Student: What is the starting design, and how does it sit? The target is the bacterial protein Darcynin 1: MSDRPRLIAVVTLQVHPAWLALTRAERSARVAALAPVLARYPDVRVRWCDADALGRGYTDFALCEFDDLLRYHSLWEELRDTPLFTTPYMELRDALLGIEDGYRHHESQRREA

The 63-residue minibinder starts as: DEEEIFEEALKLLIKAVADDDEEAYEKFKERAEELPGNDDLREYYQQLLQIYKFLISLIDRYR

Folding the sequences together gives this model.
């Protein structure tokens, strides 16, 4: 169990019409190429959420959980270099970053100081 | 050799996603659930299952 606090990022995304126009087979081939990228960062968990009907200014978001900011950054640098983003089929809009239970962590550090 | 096992598991995932082969995924999932008490291998398979779910969500985005 890690002593470091969990960091949460909500990465908002725009899925472009070009992606939606592809066949399932075409999507499968492009998405399969992401597997080795994601597998290199086991310490960054990513979940995909459809937000079309709920959000404004984005169609989807990725919920990311990690405890090492540089590993999170490296994952997204590699993802942004894939054809998924360079074509682009998808566009990164924004990222909300937070510290889960940040107040509790702050109190723990004060007591140790 | 754990590295060879990890590489084979990743190759199976890649093939299951690329071929859109749900049966291959179900076999992969069954293997992950039956792994003995090797925590590193079990954890790696669980990570790959989460990656699969993520990738399928991208594939499933329809008009």
């Amino acid at each position: 169990m890690s002593d470091r606090p969990r960091l949460i990022a909500v990465v908002t995304l725009q899925v472009h019409p070009a992606w939606l126009a592809l066949t399932r087979a075409e999507r499968s081939a492009r998405v399969a190429a992401l597997a080795p990228v994601l597998a290199r960062y086991p310490d960054v968990r990513v979940r995909w959420c459809d937000a079309d009907a709920l959000g404004r200014g984005y169609t989807d978001f990725a919920l990311c959980e990690f405890d090492d900011l540089l590993r999170y950054h490296s994952l997204w640098e590699e993802l942004r270099d894939t054809p998924l983003f360079t074509t682009p089929y998808m566009e990164l809009r924004d990222a909300l970053l937070g510290i889960e239970d940040g107040y509790r962590h702050h109190e723990s550090q004060r007591r140790e100081a | 050799d754990e590295e060879e096992i990890f590489e084979e598991a990743l190759k199976l995932l890649i093939k299951a996603v690329a071929d859109d082969d749900e049966e291959a995924y179900e076999k992969f999932k069954e293997r992950a659930e039956e792994l003995p008490g090797n925590d590193d291998l079990r954890e790696y398979y669980q990570q790959l299952l989460q990656i699969y779910k993520f990738l399928i969500s991208l594939i499933d985005r329809y008009r």

Tutor: Its third helix lies across a hydrophobic patch that includes target Val31, Leu38 and Trp48, with its first helix alongside. Binder Asp20 and Asp60 pair with target Arg24, and binder Arg61 with target Asp52 and Asp60. All structures and binding outcomes here are computed, not measured.

Student: The first trial is L58F. Binder Leu58 touches target Val31, Trp48 and Met90, and its backbone hydrogen-bonds to Trp19. Would this strengthen the grip?

Tutor: No, the predicted grip is far weaker. Phenylalanine keeps the hydrophobic neighbors but loses the hydrogen bond, perhaps because its ring keeps the helix from settling.

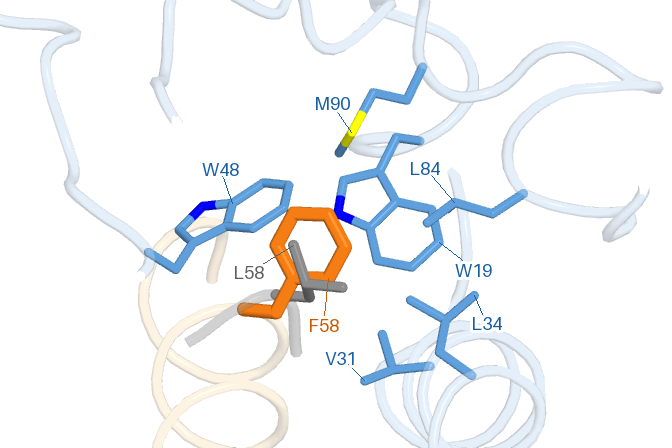
L58F near target Trp19, Val31 and Trp48, with the old side chain gray, the new one orange and target residues blue. Only one of the repeated predictions is pictured each time, with dashes for its possible hydrogen bonds; a bond that most other predictions lack is treated as absent in the text.

Student: Binder Asp20 pairs with target Arg24, and binder Tyr62 grazes Leu20, Arg24 and Arg27. Is D20E with Y62F harmful or helpful?

Tutor: Harmful, the prediction suggests. Glu20 keeps the salt bridge and reaches target Ser28, while Phe62 rests on Leu20. These contacts don't explain the decline.

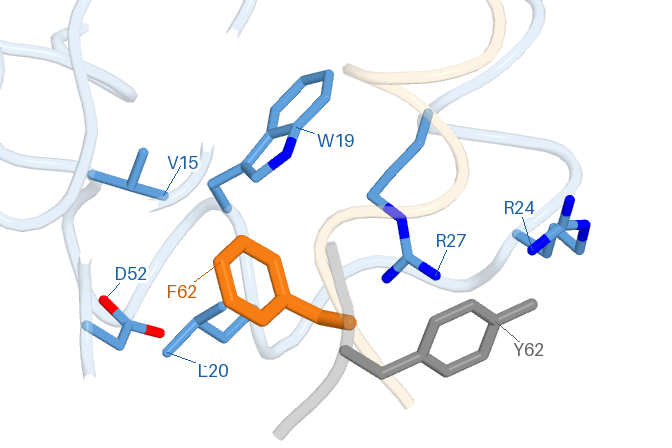
Y62F near target Leu20, Arg24 and Arg27.

Student: Binder Val17 touches target Val31 and Ala32, and binder Ile59 lies against Arg24, Arg27, Ser28 and Val31. Binder Leu48 and Arg63 skim Ala39 and Leu20, respectively. Would V17T, L48F, I59Y and R63L improve the binder?

Tutor: Probably not; it looks far worse. The variant cannot be placed reliably on the target. Tyrosine might crowd the site, but no single edit can be blamed.

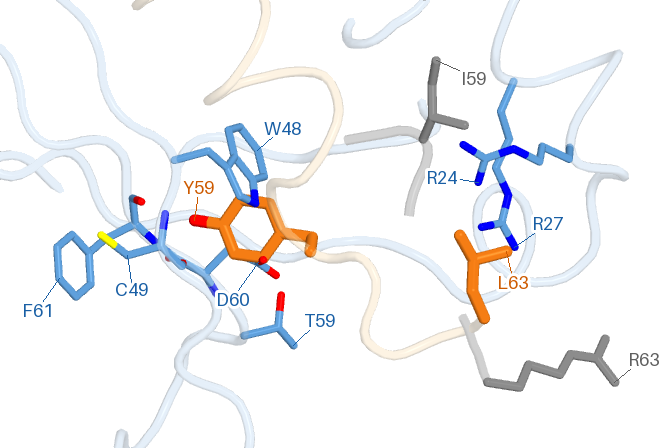
I59Y and R63L laid onto the earlier design's pose, with target Arg24, Arg27 and Trp48.

Student: Binder Gln47 touches target Pro42 and hydrogen-bonds to Ala39's backbone. Is it correct that Q47H outperforms the current lead?

Tutor: Correct, as modelled, and it becomes the current lead. His47 bonds to target Leu38's backbone instead and rests against Ala39 and Pro42. A polar ring plausibly suits this edge by offering both packing and hydrogen bonding.

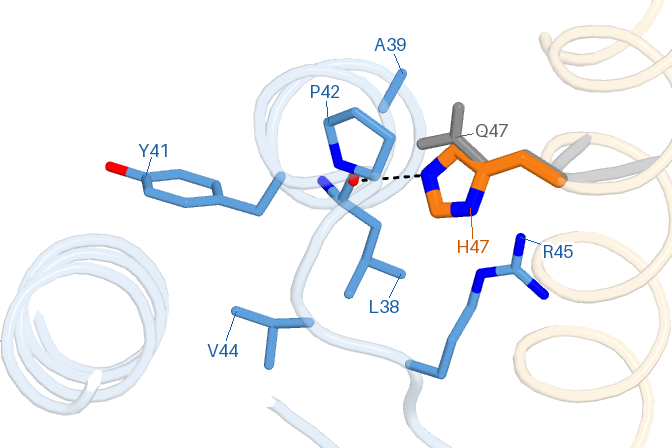
Q47H beside target Leu38, Ala39 and Pro42.

Student: Binder Phe54 covers target Leu38, Val46, Arg47 and Trp48. Would ordering F54I give me a better binder?

Tutor: No, a far worse one is expected. Of those contacts, isoleucine keeps only Val46 and Trp48, and the first helix's contacts shift. It may leave a gap in this setting.

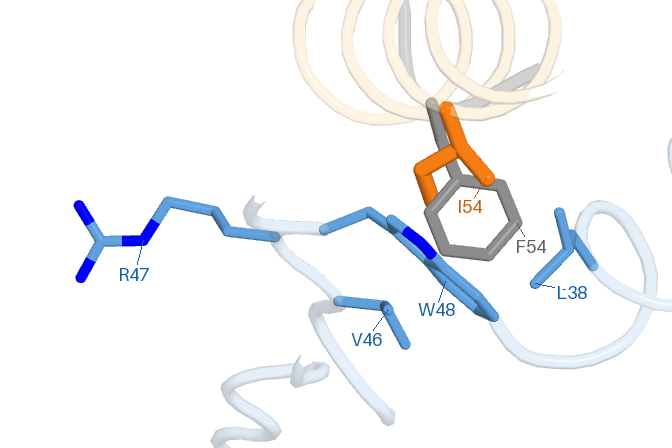
F54I beside target Leu38, Val46 and Trp48.

Student: Binder Ile51 touches target Ala35, Leu38 and Ala39, and binder Leu58 sits by Val31 and Trp48. Would I51F with L58M tighten the grip?

Tutor: No, predicted binding falls sharply, and no dependable pose emerges. Either side chain might fit poorly in the central patch.

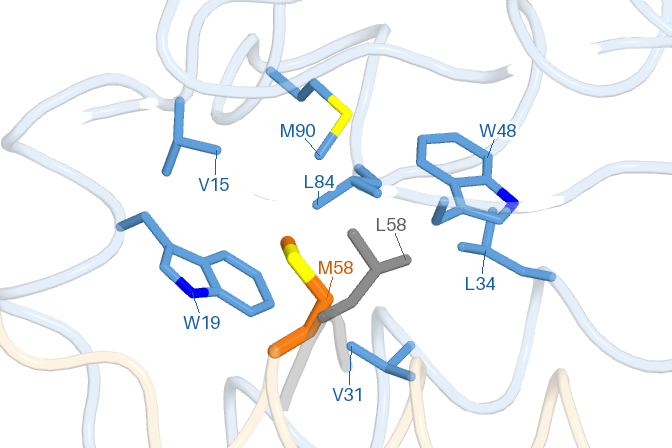
L58M near target Trp19, Val31 and Trp48.

Student: Binder Ala18 brushes target Ser28, Ala29 and Ala32, binder Phe54 and Leu58 flank Trp48, and binder Asp60 pairs with Arg24. Are A18R, F54I, L58I and D60N together harmful or helpful?

Tutor: Helpful, by the prediction, and all are carried forward. Ile58 keeps the backbone bond to target Trp19 and now nestles against it too. Asn60 hydrogen-bonds to Arg24, binder Gln50 gains a bond to Val46's backbone, and Arg18 makes little contact. F54I did badly alone, so its effect seems to depend on its companions, though none can take sole credit.

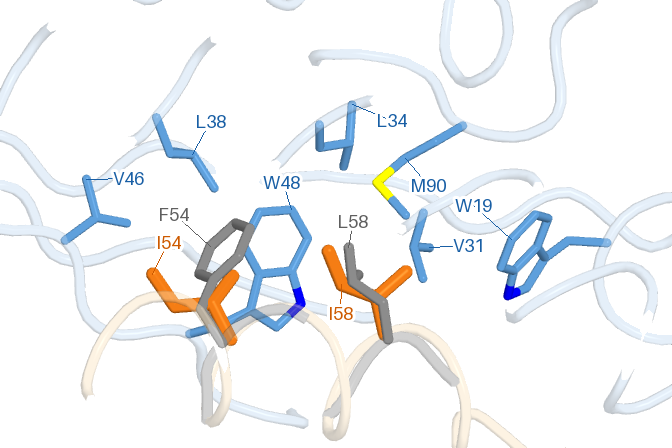
L58I and F54I near target Trp19, Val31, Val46 and Trp48.

Student: Binder Asp20 pairs with target Arg24, and binder Gln50 bonds to Val46's backbone. Would D20E with Q50M make the binder better?

Tutor: Probably not; it looks worse. Glu20 adds a hydrogen bond to target Ser28, but Met50 trades its hydrogen bond for packing against Arg45 and Val46. Either could be responsible.

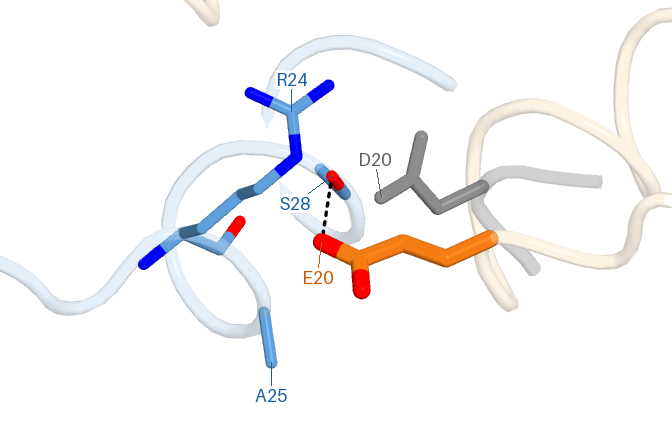
D20E near target Arg24 and Ser28.

Student: Would D20E alone, replacing that partner of target Arg24, outperform the current lead?

Tutor: No, it is predicted to underperform. It keeps the salt bridge and adds the bond to target Ser28, so an extra contact need not help. The reason is unclear.

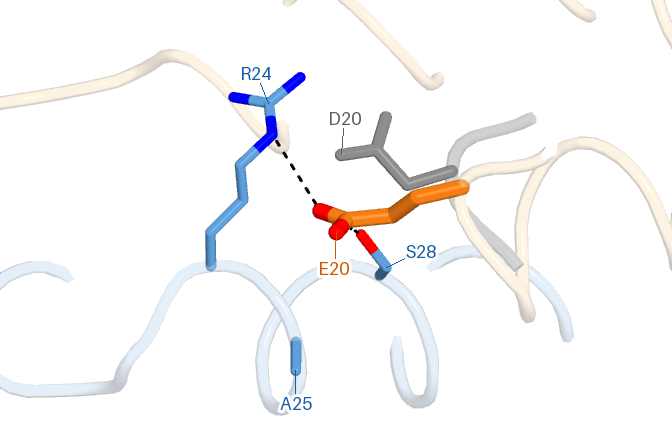
D20E with target Arg24, Ala25 and Ser28.

Student: What about ordering D20E with I59A? Binder Asp20 and Ile59 both meet target Arg24, and Ile59 also touches Arg27, Ser28 and Val31.

Tutor: Expect an equivalent binder. Ala59 keeps only target Arg27, while Glu20 leans on Ser28. Since D20E alone was worse, alanine appears to offset it, possibly by making room.

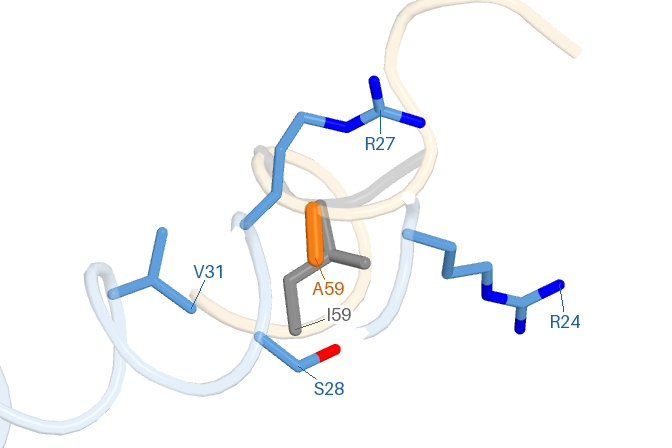
I59A near target Arg24, Arg27, Ser28 and Val31.

Student: Binder Gln46 has no lasting target contact, while binder Arg61 pairs with target Asp50, Asp52 and Asp60. Would Q46E with R61K strengthen the grip?

Tutor: No, predicted binding stays roughly level. Glu46 stays clear of the target. Lys61 keeps the salt bridges and also reaches Val15, Leu20 and Thr59's backbone.

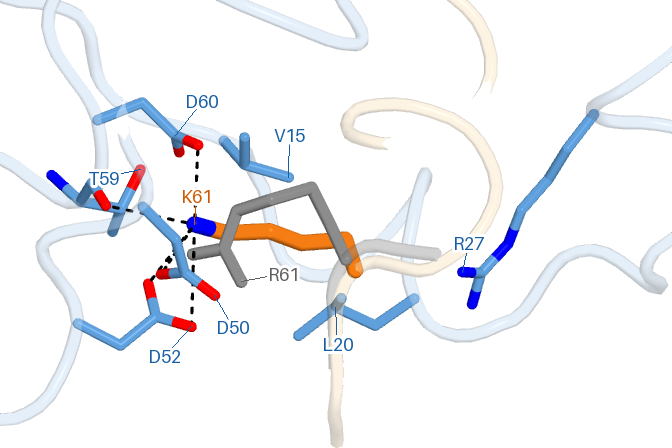
R61K with target Asp50, Asp52, Thr59 and Asp60.

Student: Is R61K alone, replacing the arginine among those target aspartates, harmful or helpful?

Tutor: Neither, the prediction suggests. Lysine again holds the salt bridges, so positive charge probably matters more than which residue supplies it.

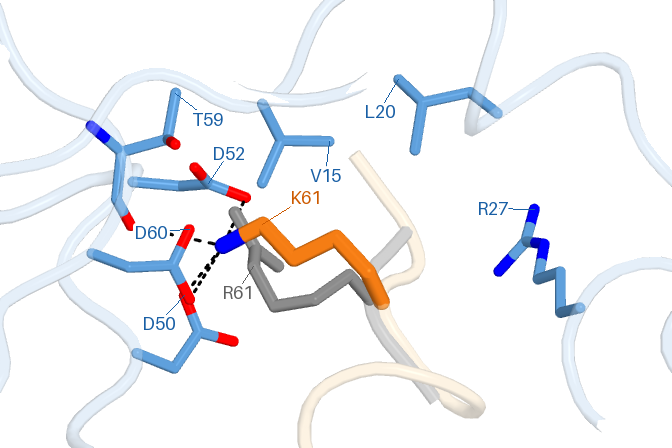
R61K among target Val15, Leu20, Asp50, Asp52 and Asp60.

Student: Binder Arg18 only grazes target Ser28 and Ala32, and binder Arg61 meets the aspartates. Would R18A with R61K improve things?

Tutor: Probably not; it looks unchanged. Ala18's backbone bonds to target Arg24, Lys61 loses Asp52, and the first helix shifts off Pro36. Arg18 seems dispensable here.

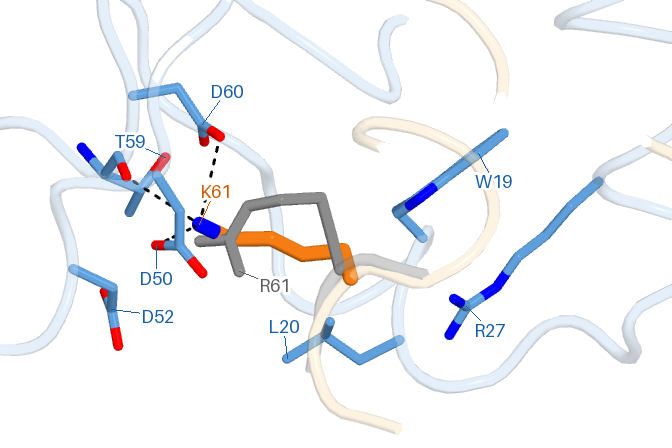
R61K near target Arg27, Asp50, Asp52 and Asp60.

Student: Binder Gln50 hydrogen-bonds to target Val46's backbone. Does Q50M alone outperform the current lead?

Tutor: No, it underperforms as modelled. Methionine lies against target Arg45 and Val46 but cannot donate that bond. This strand likely prefers a polar partner.

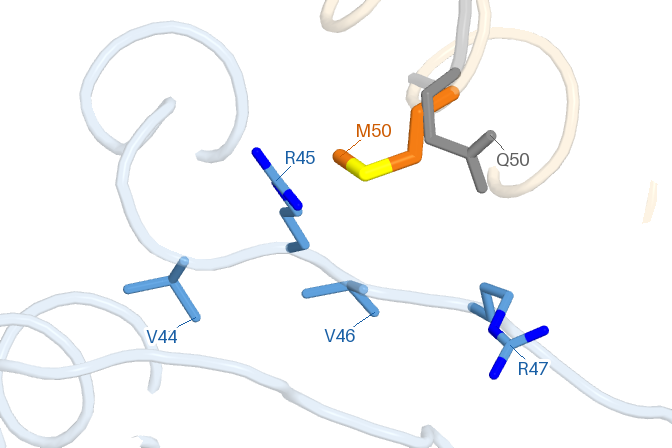
Q50M beside target Arg45 and Val46.

Student: Binder His47 bonds to target Leu38's backbone and touches Ala39 and Pro42. Would ordering H47I give me a better binder?

Tutor: No, a worse one is predicted. Isoleucine keeps only Pro42, which suggests that hydrophobic contact alone is insufficient here.

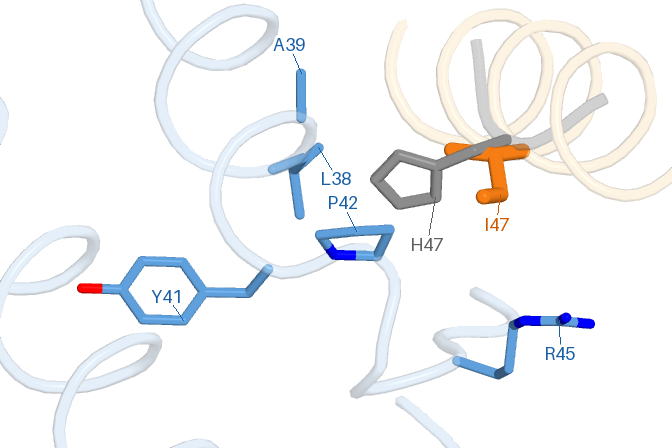
H47I beside target Leu38, Ala39 and Pro42.

Student: Binder Asp20 pairs with target Arg24, while binder Pro36, in the second helix, has no persistent target contact. Would D20Q with P36K strengthen the grip?

Tutor: Yes, predicted binding strengthens, making this the current lead. Gln20 gives up the salt bridge and rests on target Ala25, while binder Phe6 reaches Ala39 and binder Val17 reaches Ser28. Lys36 stays off the target, though replacing proline might steady its helix. Neither edit is isolated.

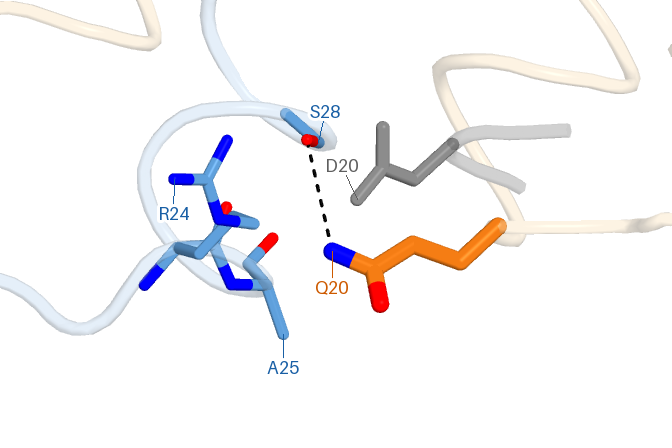
D20Q near target Arg24, Ala25 and Ser28.

Student: Binder Phe6 touches target Ala39, binder Gln50 bonds to Val46, binder Asn60 bonds to Arg24, and binder Arg61 meets the aspartates. Are F6L, Q50H, N60S and R61S harmful or helpful?

Tutor: Harmful, by the prediction. His50 keeps its bond, but Leu6 loses contact, Ser60 only skims the target arginines, and Ser61 forms no salt bridges. Lost charge is a plausible cause, though unproven.

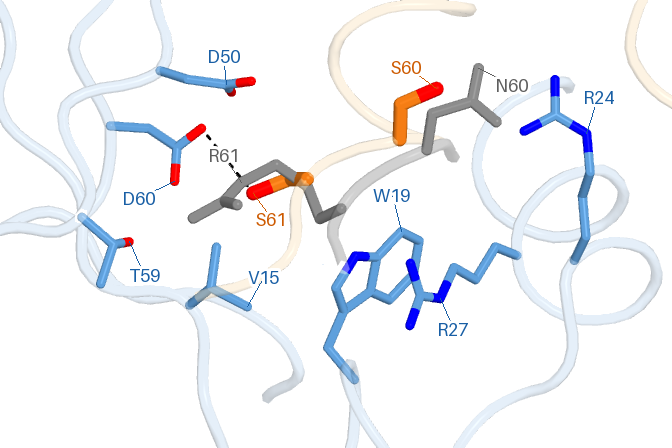
R61S and N60S near target Arg24, Arg27, Asp50 and Asp60.

Student: Binder Gln20 rests on target Ala25, and binder Gln46 has no stable contact. Would Q20E with Q46E make the binder better?

Tutor: Probably not; it looks unchanged. Glu20 stays on Ala25 without pairing with target Arg24, and Glu46 stays clear. Negative charge seems tolerable in this arrangement.

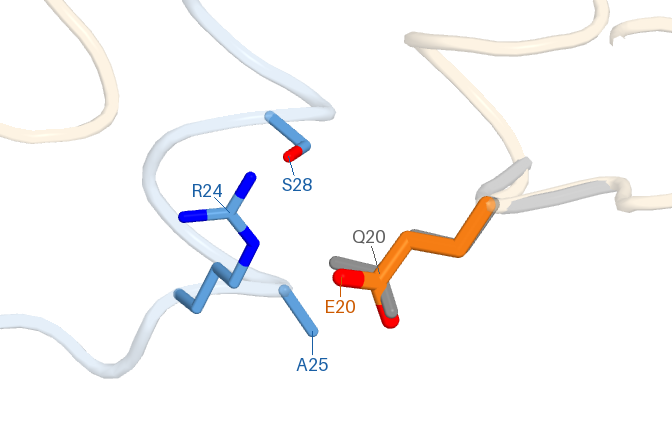
Q20E near target Arg24, Ala25 and Ser28.

Student: Binder Gln50 lies against target Arg45 and Val46, bonding to the latter's backbone. Does Q50W outperform the current lead?

Tutor: No, it is predicted to underperform. Tryptophan extends to target Val44 but loses the hydrogen bond, as methionine did. Extra surface apparently doesn't compensate.

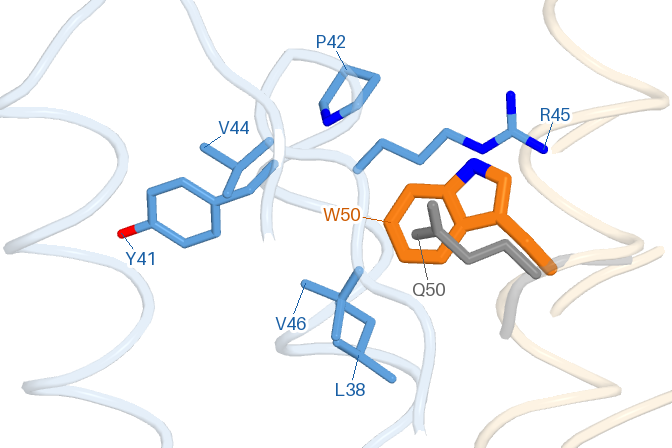
Q50W beside target Val44, Arg45 and Val46.

Student: Which design comes out best overall?

Tutor: The one carrying A18R, D20Q, P36K, Q47H, F54I, L58I and D60N. It has a confident pose and is predicted to bind far better than the start: DEEEIFEEALKLLIKAVRDQDEEAYEKFKERAEELKGNDDLREYYQHLLQIYKILISIINRYR

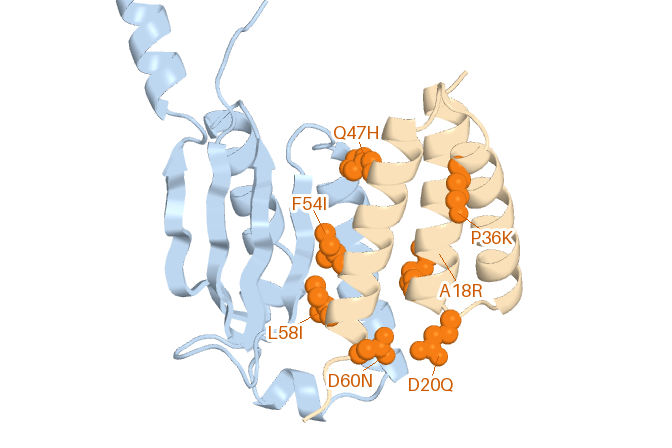
The final complex, with the target pale blue, the binder pale orange and side chains that differ from the start as orange spheres.

Student: So what does this target want from a binder?

Tutor: The predictions favor branched hydrophobic side chains at binder positions 51, 54, 55 and 58, covering target Val31, Leu38, Trp48 and their neighbors, with the backbone bond to Trp19 intact. These need to fit as a set: isoleucine at 54 fared well only with other edits, including L58I.

At the edge, they favor polar side chains that reach the target's backbone: binder His47 to Leu38, and binder Gln50 to Val46. Arginine or lysine at binder position 61 suits the target aspartates. Binder Gln20 and Asn60 show that salt bridges to target Arg24 are optional.

They disfavor phenylalanine at binder position 58, isoleucine at 47, methionine or tryptophan at 50, and simply lengthening Asp20 to glutamate while it pairs with target Arg24.